# Substitutions in a nanobody against a polyhydroxyalkanoic acid system protein

The target is a polyhydroxyalkanoic acid system protein from the Parcubacteria group, possibly a single domain of it. The site is mostly helical, taking in A25, H28, L29 and much of the stretch from L75 to Q91, along with L51 in a strand and Q32, V33 and Q52 in loops.

Target sequence: MHFKVPHKTTKTEAKQKVKDSIEQARPHLQGQVEINKEEWQGDTFHFDVNLQGKNVTGTLEVTEMDIILNAKLPLMWRLFEGRIEKEIAKQVASLT

Starting nanobody: DVQLVESGGGLVNPGGSLRLSCAASGRDVRKYPMGWFRQAPGKEREFVVAISPDGNTVDAVSLEGRFTISRDNAKNTVYLQINSLRPEDTAVYYCASFELVYNKKRGAFSLQVYWGQGTLVTVSS

A model of the two together, with the target as the first chain:
């Protein structure tokens, strides 16, 4: 899964809002997702999580104009990539 | 209610081809992922191939592309084309529809699978 959407703000604001969104979501994930790795390396967030016994790995990069998501989804979850992308675009649009 | 009815199973010779059909009702095949599984005698049900609502396909790597899914949106029907049939392909083939369901009480998403009754494919000798 590779997904790119404009954030229509500055890189600094977008990065901070992504960080805030991750922290806001964290309590809702504790019963569903086990986090093996999460780490910012510059403007790129690296994650490795276990969702219902399946690994999800990837990166979220914040650039001057865009949020770029690359994720390796479990086989059955790839069937829902279109829905996931639509929801992410909707969430990013609400940042403006 | 969701109903999936498979047809097209039967006895075929090795090296042959077969097309299975899955007529859906109570659900639009364009709006939900659709797929095929199979269960050989004495084995667990295994994934074969699926198609997402946007038309992307996912298949089991071990099947080497011999299995192709397609859909006819006007007929609300999904097909499985099986080529180069082998005796190990003998199984009951099941049509499936997938739905991602959020259970608010458990705070978790789960994958709901709706199954057809199955159609038997037998590859001789």
């Amino acid at each position: 899964m590779h997904f790119k959407v404009p954030h229509k703000t500055t890189k600094t604001e977008a990065k901070q809002k992504v960080k805030d969104s991750i922290e806001q979501a964290r309590p809702h994930l504790q019963g569903q997702v086990e986090i093996n790795k999460e780490e910012w390396q510059g403007d790129t967030f690296h994650f490795d999580v276990n969702l219902q016994g399946k690994n999800v790995t990837g990166t979220l990069e914040v650039t001057e104009m865009d949020i770029i998501l690359n994720a390796k989804l479990p086989l059955m979850w790839r069937l829902f990539e279109g829905r996931i992308e639509k929801e992410i675009a909707k969430q990013v649009a609400s940042l403006t | 209610d969701v109903q999936l009815v498979e047809s097209g199973g039967g006895l075929v010779n090795p090296g042959g081809s077969l097309r299975l059909s899955c007529a859906a009702s109570g659900r639009d095949v364009r709006k939900y992922p659709m797929g095929w599984f199979r269960q050989a005698p004495g084995k667990e049900r295994e994934f074969v191939v699926a198609i997402s609502p946007d038309g992307n396909t996912v298949d089991a790597v071990s099947l080497e592309g011999r299995f192709t899914i397609s859909r006819d949106n006007a007929k609300n029907t999904v097909y499985l084309q099986i080529n180069s049939l082998r005796p190990e392909d003998t199984a009951v083939y099941y049509c499936a529809s997938f739905e991602l369901v959020y259970n608010k009480k458990r705070g978790a998403f789960s994958l709901q699978v709706y199954w057809g009754q199955g159609t038997l494919v037998t590859v001789s000798s």

Residues are numbered sequentially along each chain, without an antibody numbering scheme. All structures, and all judgments of whether binding rises, falls or holds, are computed rather than measured. Each round modifies the best design so far and is compared with it.

## Round 1: F98L/L100Y

In the binder's CDR3, F98 rests against target M76 and L79, and L100 against W77 and F80. Introduced into the binder, F98L/L100Y gives a predicted affinity that is conserved, and the starting design stays.

L98 touches F80 instead, while Y100 keeps both partners and adds a hydrogen bond to W77. Both positions seem to accept another large side chain.

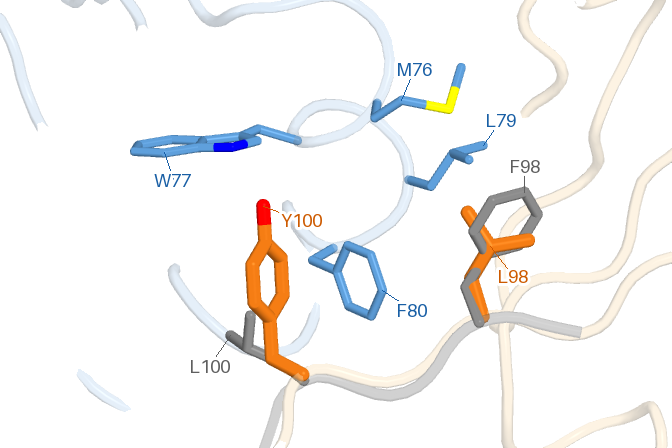
F98L/L100Y beside target M76, W77, L79 and F80, with old side chains gray, new ones orange and target residues blue. Only one of the repeated predictions is pictured each time, with dashes for its possible hydrogen bonds; the description keeps to bonds found in a majority of the models.

## Round 2: P33L/S52R

Binder P33, in CDR1, lies against target L79 and F80, and S52, in CDR2, against L79. With P33L/S52R, modelled binding holds steady, and neither substitution is kept.

L33 retains both contacts, but R52 only grazes L79. The pose shifts: binder L100 gains a backbone hydrogen bond to target R83, while binder A50 loses L79 and V58 loses L75. Gains and losses plausibly cancel.

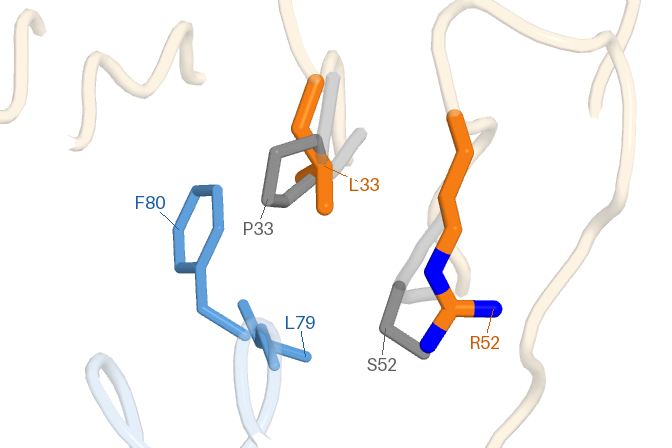
P33L/S52R with target L79 and F80.

## Round 3: L100G/L111S

Both CDR3 leucines touch target F80, and L100 also meets W77. Carrying L100G/L111S, the binder is predicted to bind the target far less readily, and the pair is discarded.

No reliable pose emerges. Stripping two hydrophobic side chains from an aromatic patch is a likely cause, though their shares cannot be separated.

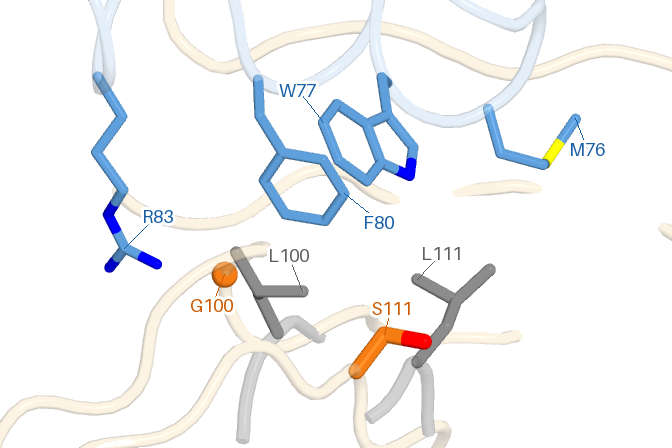
L100G/L111S with target M76, W77, F80 and R83.

## Round 4: E99R/L111G

In CDR3, E99 brushes target F80, and L111 sits against it. With E99R/L111G, the modelled complex seems more loosely bound, so the starting design remains.

The binder again cannot be placed with confidence. Loss of L111 is common to this round and the previous one, although the charge reversal at 99 may contribute.

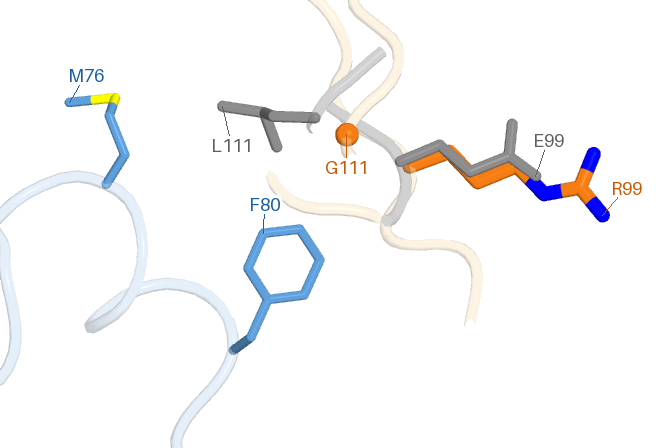
E99R/L111G, laid onto the earlier design's pose, with target M76 and F80.

## Round 5: P33V/N56D

Binder P33 contacts target L79 and F80, whereas N56, in CDR2, has no steady partner. P33V/N56D gives a predicted affinity that is essentially unchanged, and it is not adopted.

V33 keeps the proline's contacts, and D56 skims L79. In a shifted pose, binder L100 reaches target I84 and Y102 reaches E87 and Q91. Binder A50 leaves L79 and F109 loses its backbone hydrogen bond to Q52, perhaps offsetting those gains.

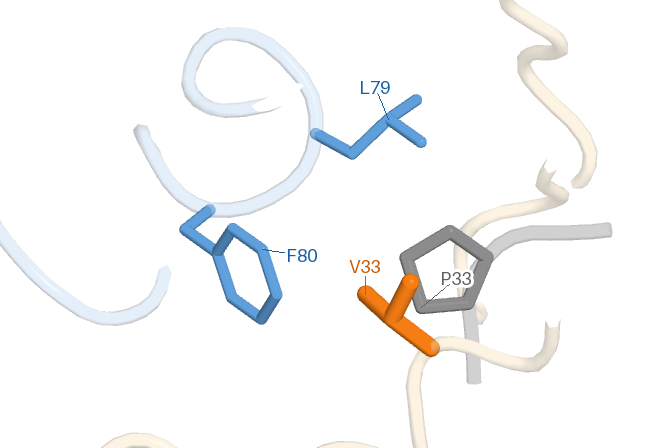
P33V with target L79 and F80.

## Round 6: F98Y/L111T

Binder F98 meets target M76 and L79, and L111 meets F80. With F98Y/L111T, predicted binding weakens sharply, and both are dropped.

There is no dependable pose to inspect. The tyrosine hydroxyl may suit these nonpolar surroundings poorly, but every smaller replacement for L111 has accompanied a decline, suggesting that the leucine matters.

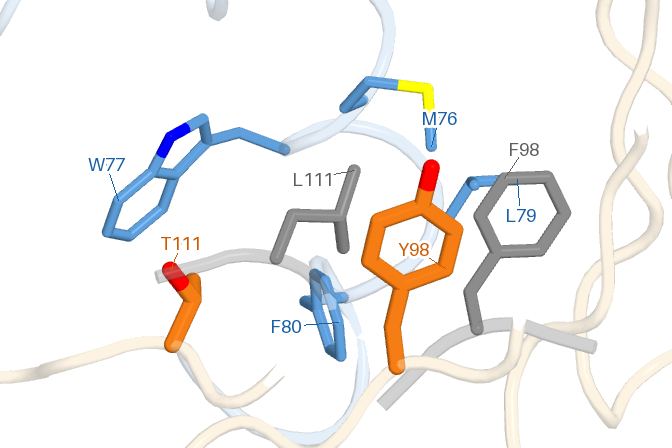
F98Y/L111T with target M76, W77, L79 and F80.

## Round 7: F98M/S110R

In CDR3, F98 leans on target M76 and L79, while S110 makes no lasting contact. Given F98M/S110R, the binder is expected to bind the target as before, and the starting design stands.

M98 touches only L79, and R110 finds no steady partner. Position 98 apparently needs no aromatic ring.

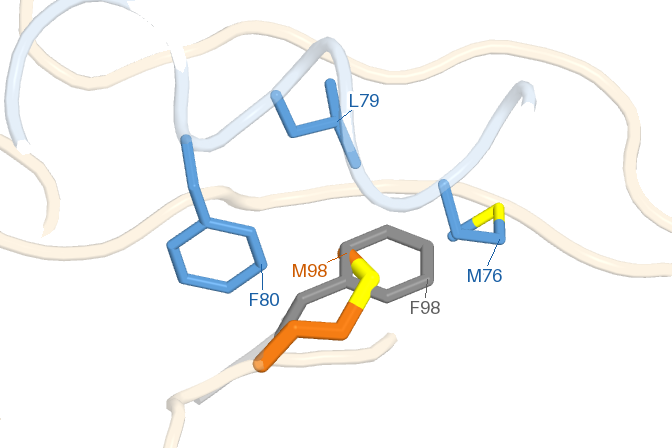
F98M with target M76, L79 and F80.

## Round 8: P33V/A108V

Binder P33 rests on target L79 and F80, and A108, in CDR3, only just reaches Q32. With P33V/A108V, the modelled complex seems more tightly bound, and this becomes the best design so far.

V33 preserves the proline's contacts, and V108 settles against target A25 and H28. The pose shifts with the same gains and losses as in round 5, which also carried P33V. That comparison suggests the added nonpolar bulk at 108 helps, although N56D could have masked a benefit of V33 there.

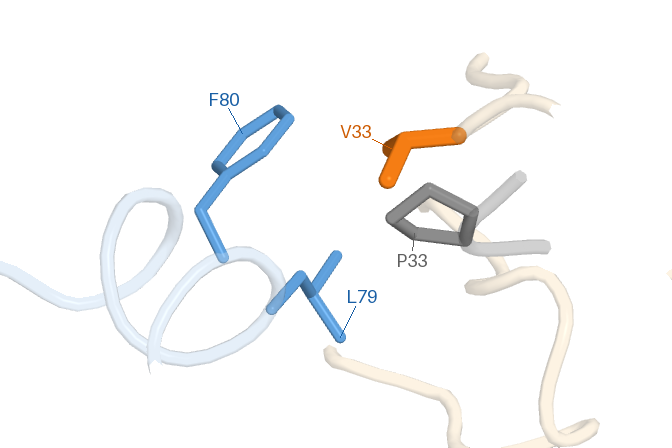
P33V with target L79 and F80.

## Round 9: F98I/Y102F

In this pose, CDR3 residue F98 touches target M76 and F80, and Y102 lies along E87 and Q91. Introduced into the binder, F98I/Y102F gives a predicted affinity that is improved, and both are carried forward.

Each new residue keeps its predecessor's partners, while binder F109 gains contact with target W77 and I88. The loop may seat better against the hydrophobic surface, but neither substitution can be credited alone.

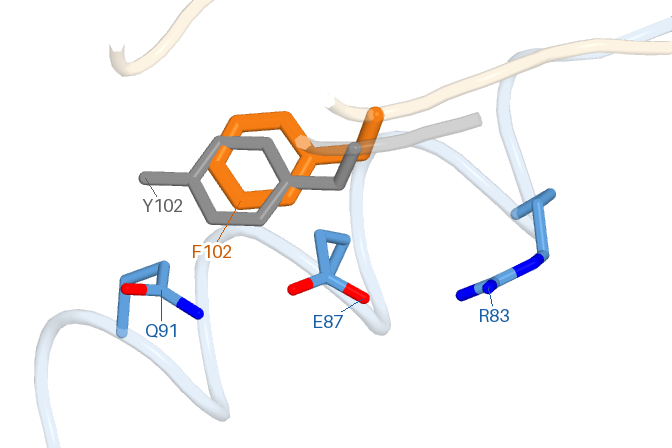
Y102F with target R83, E87 and Q91.

## Round 10: N56K/G107E

Binder N56 now grazes target L79, and G107, in CDR3, grazes A25. With N56K/G107E, computed binding weakens, and the round 9 design is retained.

K56 lies against L79, E107 makes only glancing contact with S21, A25 and L29, and binder V108 loses target L29. A charged side chain replacing a flexible glycine may disturb this part of the loop, though the lysine cannot be excluded.

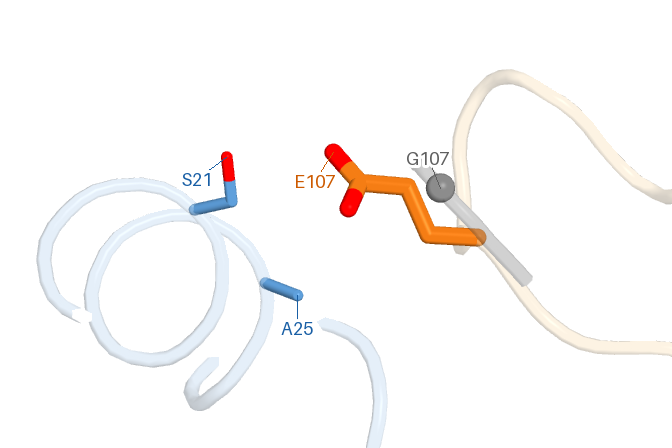
G107E with target S21 and A25.

## Round 11: I51N/R106S

Binder I51, in CDR2, has marginal contact with target L79, and R106, in CDR3, rests against H28. Bearing I51N/R106S, the binder is predicted to bind the target more readily, making this the best design so far.

Both new residues keep the old contacts. Binder V108 exchanges target L29 for V33, L111 gains a backbone hydrogen bond to Q52, and K105 loses one to Q24. The smaller serine may let CDR3 settle differently, but the contacts do not clearly explain the gain.

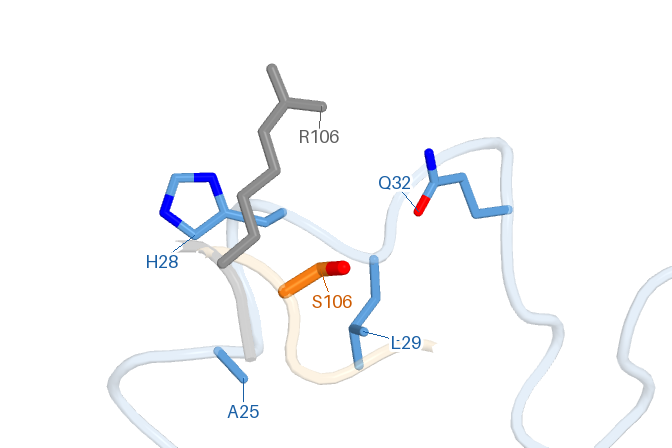
R106S with target A25, H28, L29 and Q32.

## Round 12: S52N/Q112K

Binder S52 now only brushes target L79, and Q112, in CDR3, has no steady contact. With S52N/Q112K, the modelled complex seems just as tightly bound, and the round 11 design stays.

N52 rests on L79 and hydrogen bonds to its backbone, while K112 remains unengaged. The new bond may merely replace one to water.

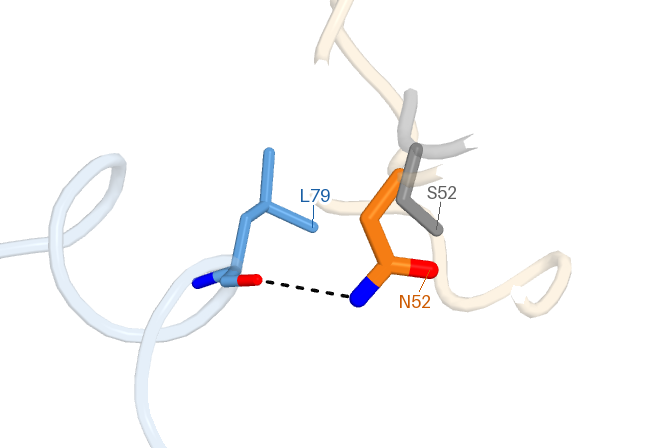
S52N with target L79.

## Round 13: V58P/F109T

Binder V58, in CDR2, covers target L75 and L79, while F109, in CDR3, spans W77, I84, E87 and I88. V58P/F109T gives a predicted affinity that is severely compromised, and the pair is rejected.

P58 retains only L79 and T109 only W77, and binder L100 loses I84. Binder A50 and V108 pick up L79 and Q32, respectively. Threonine probably cannot fill the space the ring occupied, and proline may also distort the CDR2 backbone.

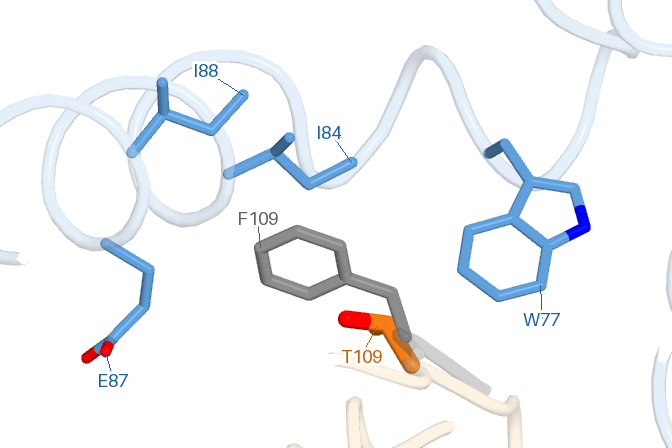
F109T with target W77, I84, E87 and I88.

## Round 14: N56R/K105I

Binder N56 skims target L79, and K105, in CDR3, lies against H28. With N56R/K105I, predicted binding holds steady, so neither is carried forward.

R56 hydrogen bonds to the backbone of L79, and I105 keeps the H28 contact, which appears not to require a charge. Tolerance of arginine at 56 also points toward G107E as the likelier liability in round 10.

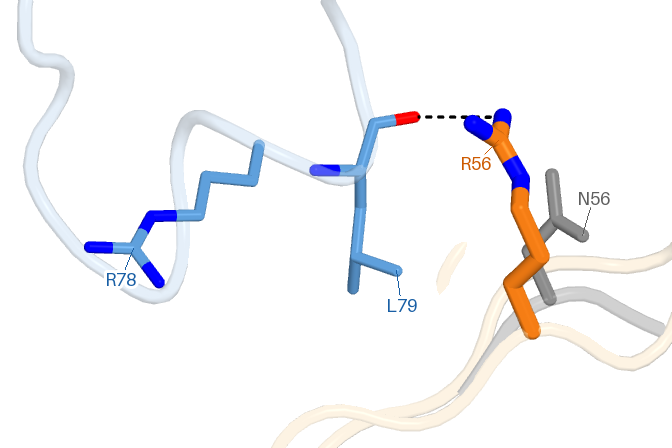
N56R with target R78 and L79.

## Round 15: N56Y/L100S

Binder N56 is at the fringe of target L79, while L100 nestles among W77, F80, R83 and I84. With N56Y/L100S in place, the binder is expected to bind the target less readily, and the round 11 design remains.

Y56 lies on L79 and binder S110 reaches Q52, but S100 holds only F80. Binder I98, F102 and F109 lose M76, Q91 and I88, respectively. As with glycine in round 3, a small residue at 100 probably leaves the patch underfilled.

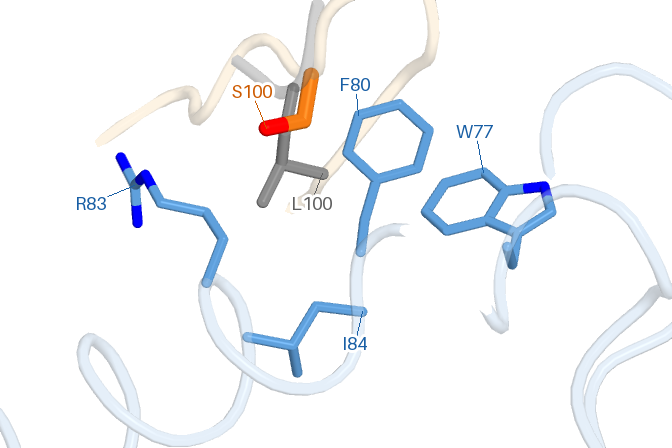
L100S with target W77, F80, R83 and I84.

## Round 16: F102Y/S110A

In CDR3, F102 contacts target E87 and Q91, and S110 lightly touches Q52 and W77. With F102Y/S110A, the computed complex seems as tightly bound as before, and the pair is not kept.

The contacts are unchanged. Either ring seems to serve at 102, hinting that F98I mattered more in round 9, although neither was tested alone.

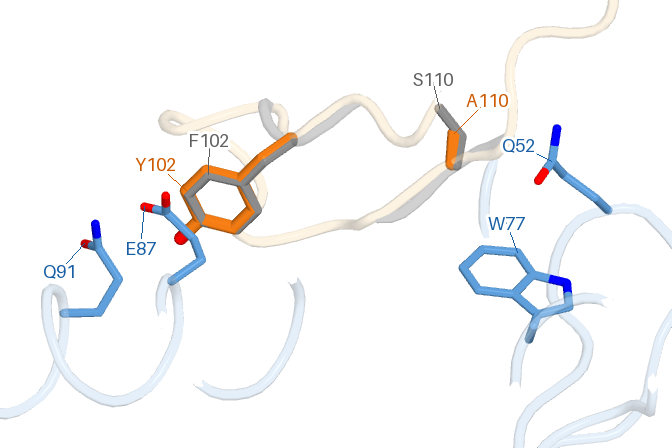
F102Y/S110A with target Q52, W77, E87 and Q91.

## Round 17: S52N/N56R

Binder S52 and N56 both make only faint contact with target L79. Introduced into the binder, S52N/N56R gives a predicted affinity that is conserved, leaving the round 11 design in place.

N52 again hydrogen bonds to the L79 backbone. R56 lies against R78 and L79, hydrogen bonds to the R78 backbone and forms a salt bridge with E81. These polar contacts may only repay the cost of displacing water and ordering a long side chain.

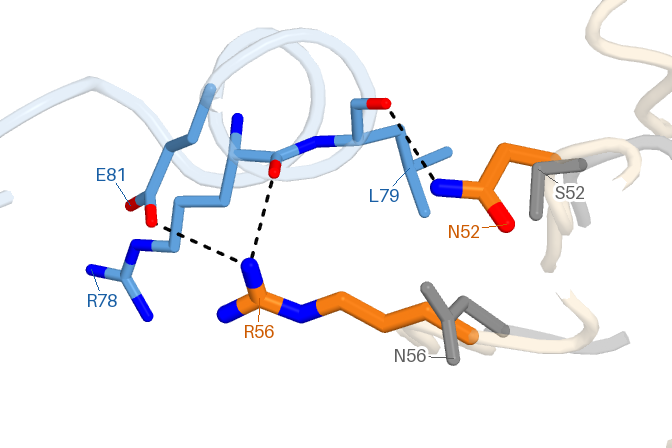
S52N/N56R with target R78, L79 and E81.

## The resulting design

The best design overall comes from round 11 and carries P33V/I51N/F98I/Y102F/R106S/A108V. It is predicted to bind far better than the start, with moderate confidence in the modelled interface.

Final nanobody: DVQLVESGGGLVNPGGSLRLSCAASGRDVRKYVMGWFRQAPGKEREFVVANSPDGNTVDAVSLEGRFTISRDNAKNTVYLQINSLRPEDTAVYYCASIELVFNKKSGVFSLQVYWGQGTLVTVSS

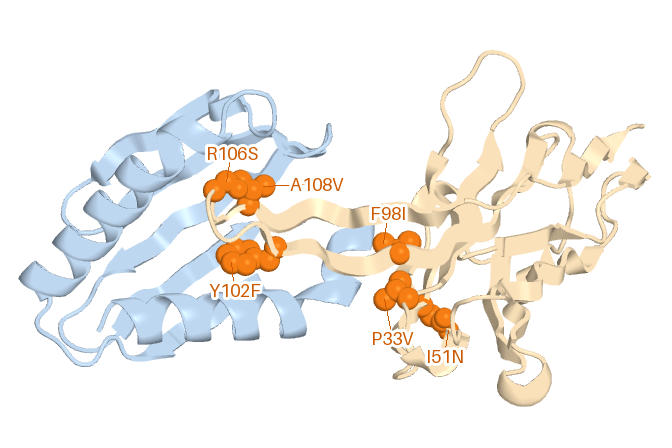
The final complex, with the target pale blue, the binder pale orange and side chains that differ from the start as orange spheres.

## What this target wants from a binder

The predictions favor hydrophobic coverage of target L75, M76, W77, L79, F80, I84 and I88. In the binder's CDR3, this means a large side chain at 100, phenylalanine at 109, leucine at 111 and a nonpolar residue such as isoleucine at 98. Binder V33, V58 and framework F37 and F47 complete the cover. At the margins, the models favor valine at 108 and accept either aromatic ring tried at 102 and serine at 106.

Small or small polar residues at 100, 109 and 111 are best avoided. Tyrosine at 98, proline at 58, arginine at 99 and glutamate at 107 are also suspect, though each appeared only alongside another substitution. Added hydrogen bonds and a salt bridge from positions 52 and 56 bring no predicted gain.